Client: The target is ribosome-binding factor A from Nesterenkonia.

Target sequence: MADPARASRLAARIKVIVAEALRTRVKDDRAERITITDARVTNDLQHATVYYTVLADDEEAKAEGAELLETNRGALRHEMGRQLSIRLTPTLEFVADEIPESAAHLEDLLRKAREQDERVKNLRGNAEPVNDDAYRSQGE

Starting binder sequence: SYVEEFRRKMEELLRGPEEELLDIAEAMINIIRAVMGDEEALREIERILEEGYNKLMREKGEDHSKEVRLKFRIIERLLEYVREKIRELQ

Modelled complex:
């Protein structure tokens, strides 16, 4: 039974589980350069793709990150399966995240939105009653 | 209504192309902010985002292209933002 909502919820769990497993099960300091950024699961729940970035400015360091994930894929999939309560553990694939510039732009848009939201809250919280009786009466 | 405009923006987002997605996301953020404080509108927008996510997953769930990846990221981040604003009303 393929259900996009179930696939989405499973992907969110897999993202957290794999990120944690990368920190706790991979005994290699190079794992600290890797950030799990996203996960997707096929609608039949059989295949998981985990997206990541590597904190590095050269292709050799990025290749080391990819190799580290591939070397540890079996261990990471095993831990994922242990923590999931489903009958068949999905396959696990790692894909380098290719949208970091656009993702950063999106985060900037959200940051600006949140700053505007806080300004509105602060104006309400900082308002001083210069004509307070009209303001407080509510006219109710 | 802002909710109907948000629905139209979701349809535009799902259509693409990649170079328009961030402008569409900004417009969607502005709509969410325009209804801030209106729990009913925010919950309708949350529903539209969830439906859009499900549609994208059904049609493009195995597509790893930059365009599809960015569509998913936008929907997920907007869901977080809307849910945050709903929680602030409770």
């Amino acid at each position: 039974m393929a259900d996009p909502a179930r696939a989405s919820r499973l992907a969110a769990r897999i993202k957290v589980i794999v990120a944690e497993a990368l920190r706790t099960r991979v005994k290699d300091d190079r794992a600290e350069r890797i950030t799990i950024t996203d996960a997707r699961v096929t609608n039949d729940l059989q295949h998981a793709t985990v997206y990541y970035t590597v904190l590095a400015d050269d292709e050799e360091a990025k290749a080391e990150g990819a190799e580290l994930l591939e070397t540890n894929r079996g261990a990471l999939r095993h831990e994922m399966g242990r923590q999931l309560s489903i009958r068949l553990t999905p396959t696990l694939e790692f894909v380098a995240d290719e949208i970091p510039e656009s993702a950063a732009h999106l985060e900037d848009l959200l940051r600006k939105a949140r700053e505007q939201d806080e300004r509105v809250k602060n104006l309400r919280g900082n308002a001083e009653p210069v004509n307070d009786d009209a303001y407080r009466s509510q006219g109710e | 209504s802002y909710v109907e405009e948000f629905r139209r923006k979701m349809e535009e987002l799902l259509r693409g192309p990649e170079e328009e997605l961030l402008d569409i996301a900004e417009a969607m953020i502005n709509i969410i902010r325009a209804v801030m404080g209106d729990e009913e509108a925010l919950r309708e927008i949350e529903r539209i985002l969830e439906e859009g996510y499900n549609k994208l997953m059904r049609e493009k769930g195995e597509d790893h292209s930059k365009e599809v990846r960015l569509k998913f990221r936008i929907i997920e981040r907007l869901l977080e933002y809307v849910r945050e604003k709903i929680r602030e009303l409770q």

Consultant: All structures and binding effects discussed here are computed predictions, and none is a measurement.

Client: What happens with M57E and R73K? In the binder's third helix, M57 only brushes target R40, V41 and N43, while R73 in the fourth helix rests against target I99.

Consultant: The pair is predicted to be helpful, so this variant becomes the current lead. E57 forms a salt bridge with target R40 and touches N43, and K73 forms one with target D38. Matching these neighboring opposite charges probably helps, though neither edit can take the credit alone.

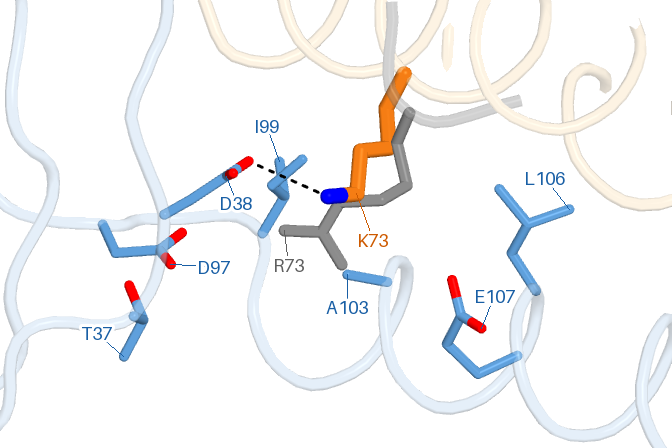
R73K near target D38 and I99, with the old side chain in gray, the new one in orange and target residues in blue. Only one of the repeated predictions is pictured each time, with dashes for its possible hydrogen bonds; the text counts only contacts that most of the models share.

Client: And R69W? In the fourth helix, R69 has salt bridges to target D38 and D97 and lies against Y51 and I99.

Consultant: Predicted binding is weaker. W69 touches target Y51 and A103 but gives up both salt bridges and the I99 contact. The rigid ring probably fits this partly polar site poorly.

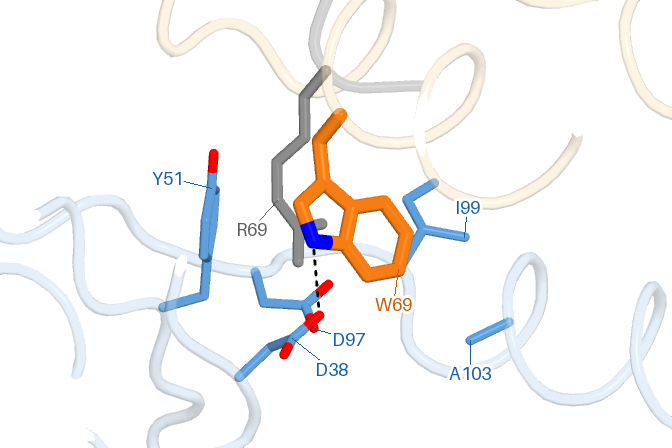
R69W with target D38, Y51, D97, I99 and A103.

Client: How about L22R with K85E? L22 in the second helix nestles against target S102, H105 and L106, and K85 in the fourth pairs with target D117.

Consultant: This variant is a poorer predicted binder. R22 keeps only target H105, and E85 puts a negative charge beside D117. Lost hydrophobic contact and charge repulsion could each be responsible.

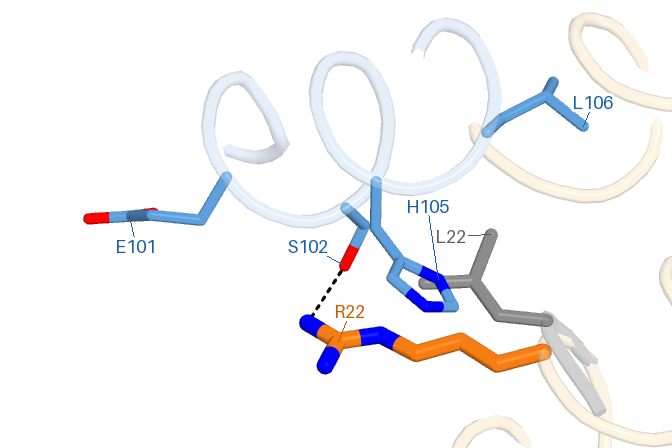
L22R with target S102, H105 and L106.

Client: What about G61R and L70M? Loop residue G61 has a backbone hydrogen bond with target R40, and L70 in the fourth helix touches target I99 and S102.

Consultant: They are predicted to be harmless but bring no gain, so the current lead stays. R61 touches target T42 and pairs with D44, while M70 keeps leucine's partners and adds L106. Extra contacts need not improve a prediction.

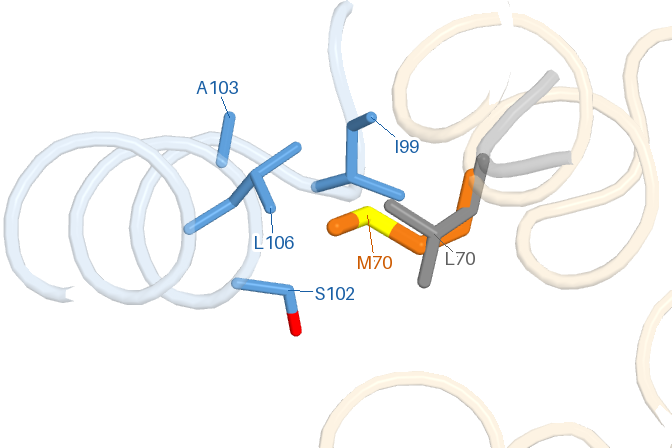
L70M with target I99, S102 and L106.

Client: Suppose R69N is combined with K73Y. R69 bridges to target D38 and D97 while touching Y51 and I99, and K73 also pairs with D38.

Consultant: That is expected to hurt. N69 only grazes target I99, while Y73 lies against I99, A103 and L106 and hydrogen-bonds to E107. Neither position now pairs with D38, and asparagine may be too short to fill its site.

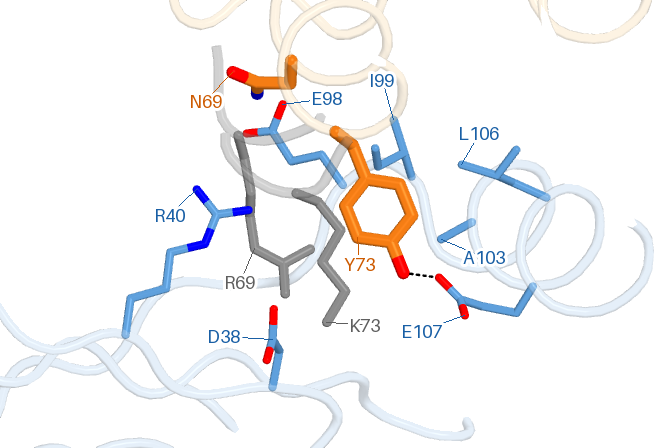
K73Y and R69N with target D38, I99, A103, L106 and E107.

Client: What do K66R and K85R do? Both are in the fourth helix, with K66 against target E98 and I99, and K85 paired with D117.

Consultant: Predicted binding is essentially unchanged, and neither edit is kept. R66 adds a hydrogen bond to the backbone of target E98. R85 retains the D117 salt bridge but sits near the target's positive R114. Both edits preserve charge, which may explain the tolerance.

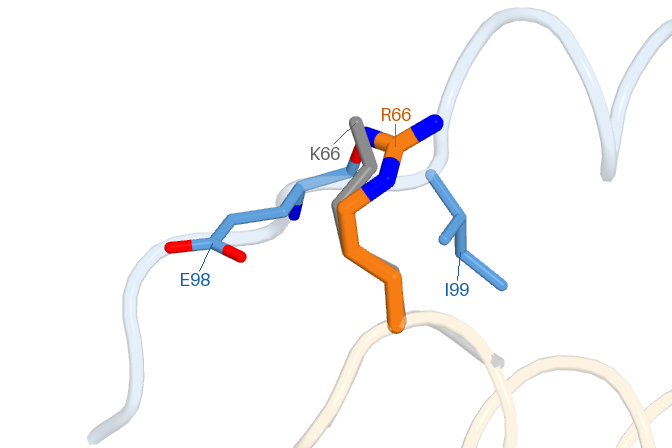
K66R with target E98 and I99.

Client: And R83L, at a fourth-helix position that makes no lasting contact with the target?

Consultant: It is predicted to be neutral and is left behind. L83 has no stable partner on the target either, so this position probably matters little to the interface.

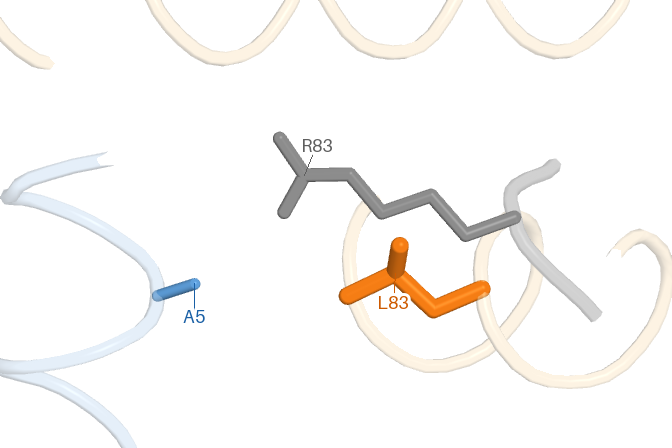
R83L with target A5.

Client: How do I29V and L78M fare? I29 in the second helix sits against target L109 and L110, and L78 in the fourth just skims L110.

Consultant: Predicted binding stays about level, so the current lead holds. V29 only brushes target L110 and A113, and M78 grazes L106. This greasy patch seems to tolerate modest hydrophobic substitutions, even with looser contact.

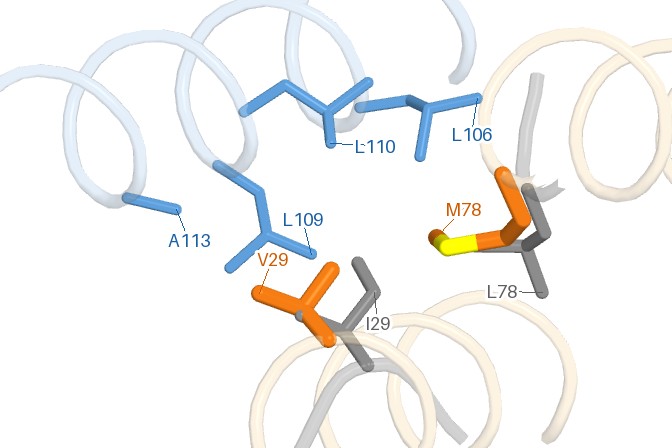
I29V and L78M with target L106, L109, L110 and A113.

Client: What of R69V with E76D? R69 has its salt bridges to target D38 and D97 plus contacts with Y51 and I99, while E76 in the fourth helix hardly reaches target R40.

Consultant: Together they are predicted to boost binding, and this variant becomes the current lead. V69 keeps target Y51 and I99, D76 grazes target S8, and binder K73 gains contact with target A103. The salt bridges at 69 appear dispensable. A compact side chain there may suit K73, but the contribution of E76D cannot be separated out.

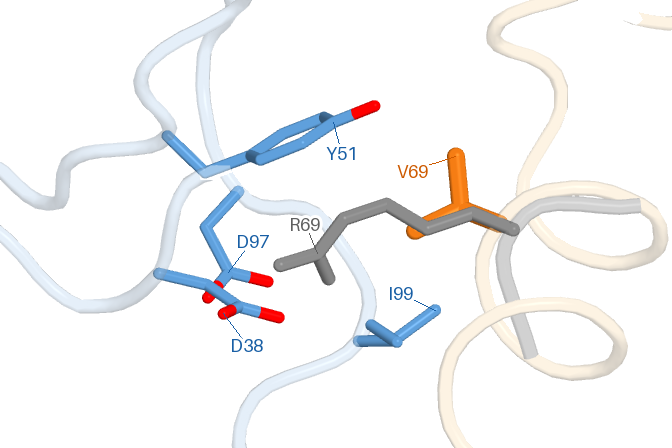
R69V with target D38, Y51, D97 and I99.

Client: What if V69R and K73R restore both arginines? V69 touches target Y51 and I99, and K73 pairs with D38 while lying along I99, A103 and L106.

Consultant: Predicted binding is much weaker. Both arginines form salt bridges to target D38 and D97, but position 73 loses its hydrophobic contacts, and binder D76 now sits near the like-charged D38. Two bulky cations may be crowding the same acids.

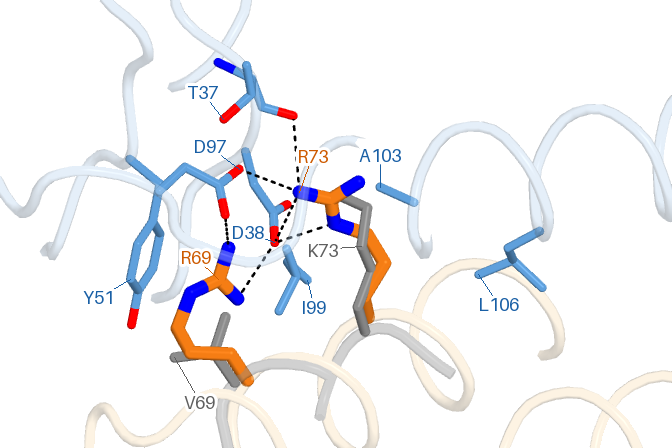
K73R and V69R with target D38, Y51, D97, I99, A103 and L106.

Client: And V69Q alone, replacing the valine that rests on target Y51 and I99?

Consultant: This is a better predicted binder and takes over as the current lead. Q69 keeps both contacts, adds target E98, and hydrogen-bonds to the backbone of A96 and E98. Binder H64 also gains a hydrogen bond to target E93. Glutamine probably has the reach to satisfy backbone groups without adding another charge beside K73.

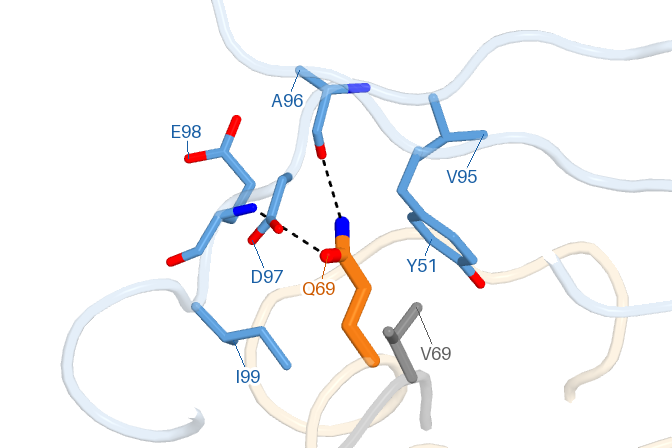
V69Q with target Y51, A96, E98 and I99.

Client: What does I29Y do, where isoleucine meets target L109 and L110?

Consultant: It is predicted to diminish binding sharply. Y29 still touches both leucines, but binder R77 loses contact with target L110, and binder Y81 with target R114. The larger ring may disturb how the neighboring fourth helix sits on the target.

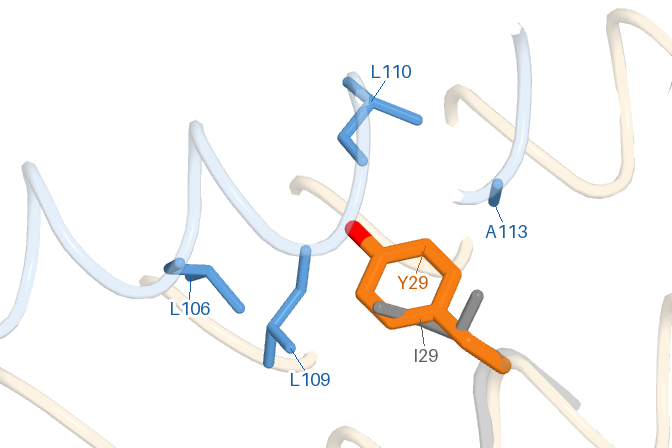
I29Y with target L106, L109, L110 and A113.

Client: How about E57Q? In the current lead, E57 rests against target T42.

Consultant: The edit is predicted to be harmful. Q57 hydrogen-bonds to target R40, while binder Y53 loses its contact with that arginine. A negative charge near R40 may be useful, although E57 has no salt bridge in the current lead, so the contacts explain this only partly.

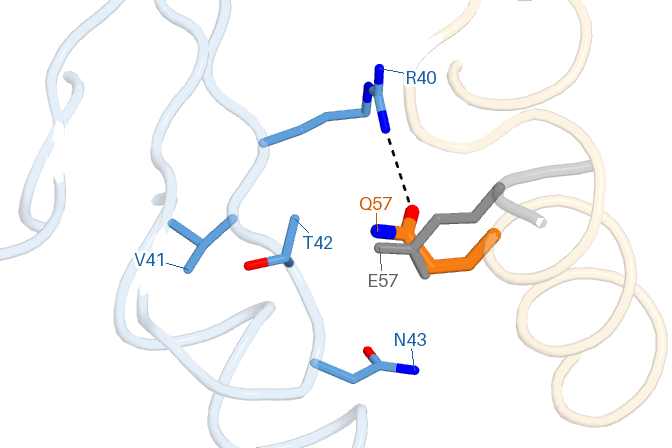
E57Q with target R40, T42 and N43.

Client: And Y81S? That fourth-helix tyrosine lies against target L110 and R114 and hydrogen-bonds to D117.

Consultant: The change is predicted to be harmless, with no gain, so tyrosine stays. S81 makes no lasting target contact, and binder E84 loses its salt bridge to target R114. The contacts do not explain why these losses cost so little.

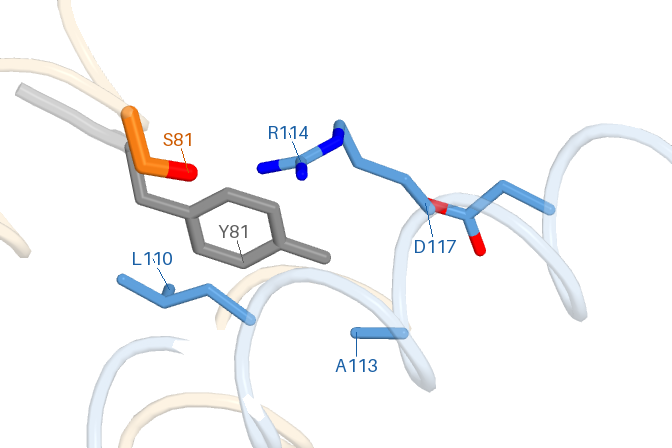
Y81S with target L110, R114 and D117.

Client: What about shortening two side chains with E57D and L70V? E57 touches target T42, and L70 touches target I99 and S102.

Consultant: The combination is expected to hurt. D57 keeps target T42, pairs with R40 and hydrogen-bonds to the N43 backbone, while V70 retains only I99. The loss of reach at 70 may outweigh the new polar contacts, but either edit could be the cause.

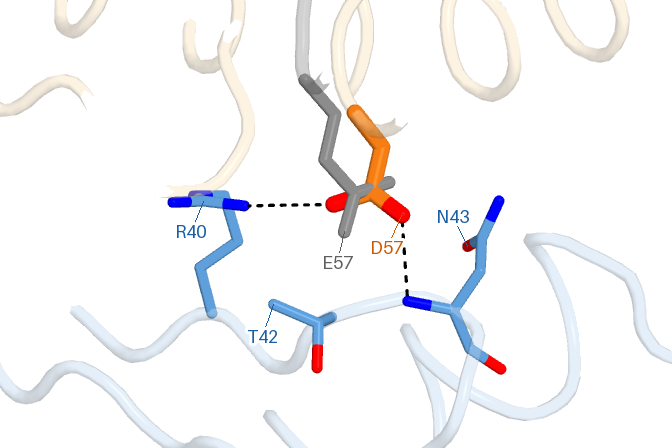
E57D with target R40, T42 and N43.

Client: How does R33M with E50I turn out? R33 in the second helix touches target A113 and Q116 and pairs with D117, while E50 in the third skims target P4.

Consultant: Predicted binding is about the same, and the current lead remains. M33 keeps target A113 and Q116 without the salt bridge, I50 meets target M1 and P4, and binder Q69 loses its backbone hydrogen bonds. Gains at the target's N-terminus may offset those losses.

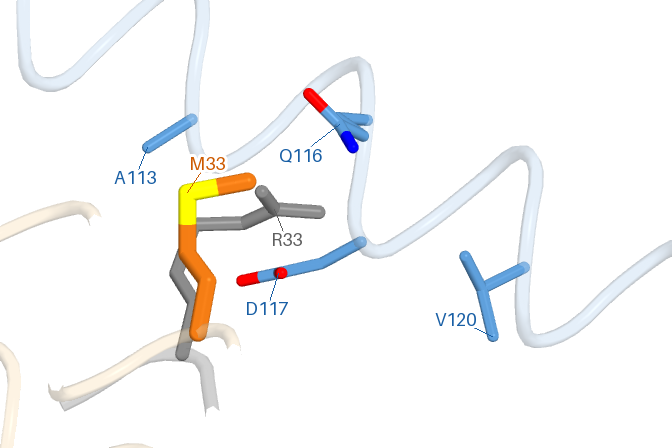
R33M with target A113, Q116 and D117.

Client: And K73L with E80F? K73 pairs with target D38 and touches I99, while E80, also in the fourth helix, has only glancing contact with target R114.

Consultant: This variant is a poorer predicted binder. L73 lies against target I99, A103 and L106, and F80 still only grazes R114. Binder R77 takes up a salt bridge to target D38, but that and the added hydrophobic contact apparently fail to replace lysine. E80F may share the blame.

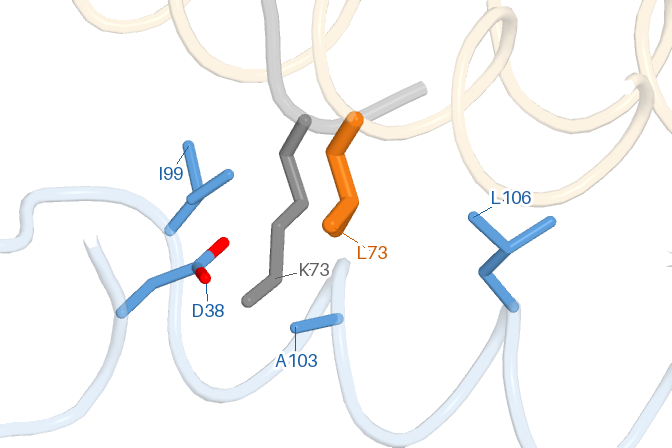
K73L with target D38, I99, A103 and L106.

Client: Which design comes out best overall?

Consultant: The V69Q variant, a far better predicted binder than the starting design, with a confidently modelled interface. Relative to the start, it carries M57E, R69Q, R73K and E76D.

Final binder sequence: SYVEEFRRKMEELLRGPEEELLDIAEAMINIIRAVMGDEEALREIERILEEGYNKLEREKGEDHSKEVQLKFKIIDRLLEYVREKIRELQ

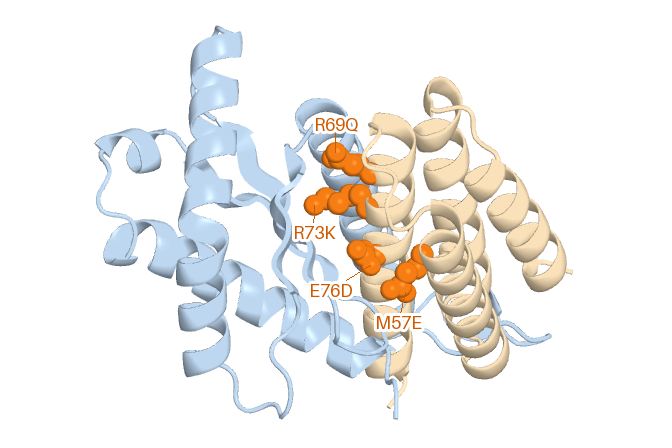
The whole final complex, with the target in pale blue, the binder in pale orange and side chains that differ from the start as orange spheres.

Client: So what does this target want from a binder?

Consultant: The predictions favor aliphatic side chains at binder positions 22, 29, 70 and 74, covering target I99, L106, L109 and L110. They also favor glutamine at 69 to reach the backbone of target A96 and E98, and glutamate at 57 near target R40 and T42. Lysine at 73 appears to suit both the acidic D38 and the greasy I99 of the target, although it is never edited alone.

Binder R33, R77, E84, K85 and E88 complement charges along the target's helix, but variants losing the salt bridge at 33 or 84, or the ring at 81, show little predicted change.

The predictions argue most strongly against tyrosine at 29 and against arginines at both 69 and 73. They also disfavor tryptophan at 69 and glutamine at 57. Paired edits suggest avoiding charge at 22, an acid at 85, shorter side chains at 57 and 70, and an uncharged residue at 73. Overall, they favor side chains that fit their sites over those that simply add salt bridges.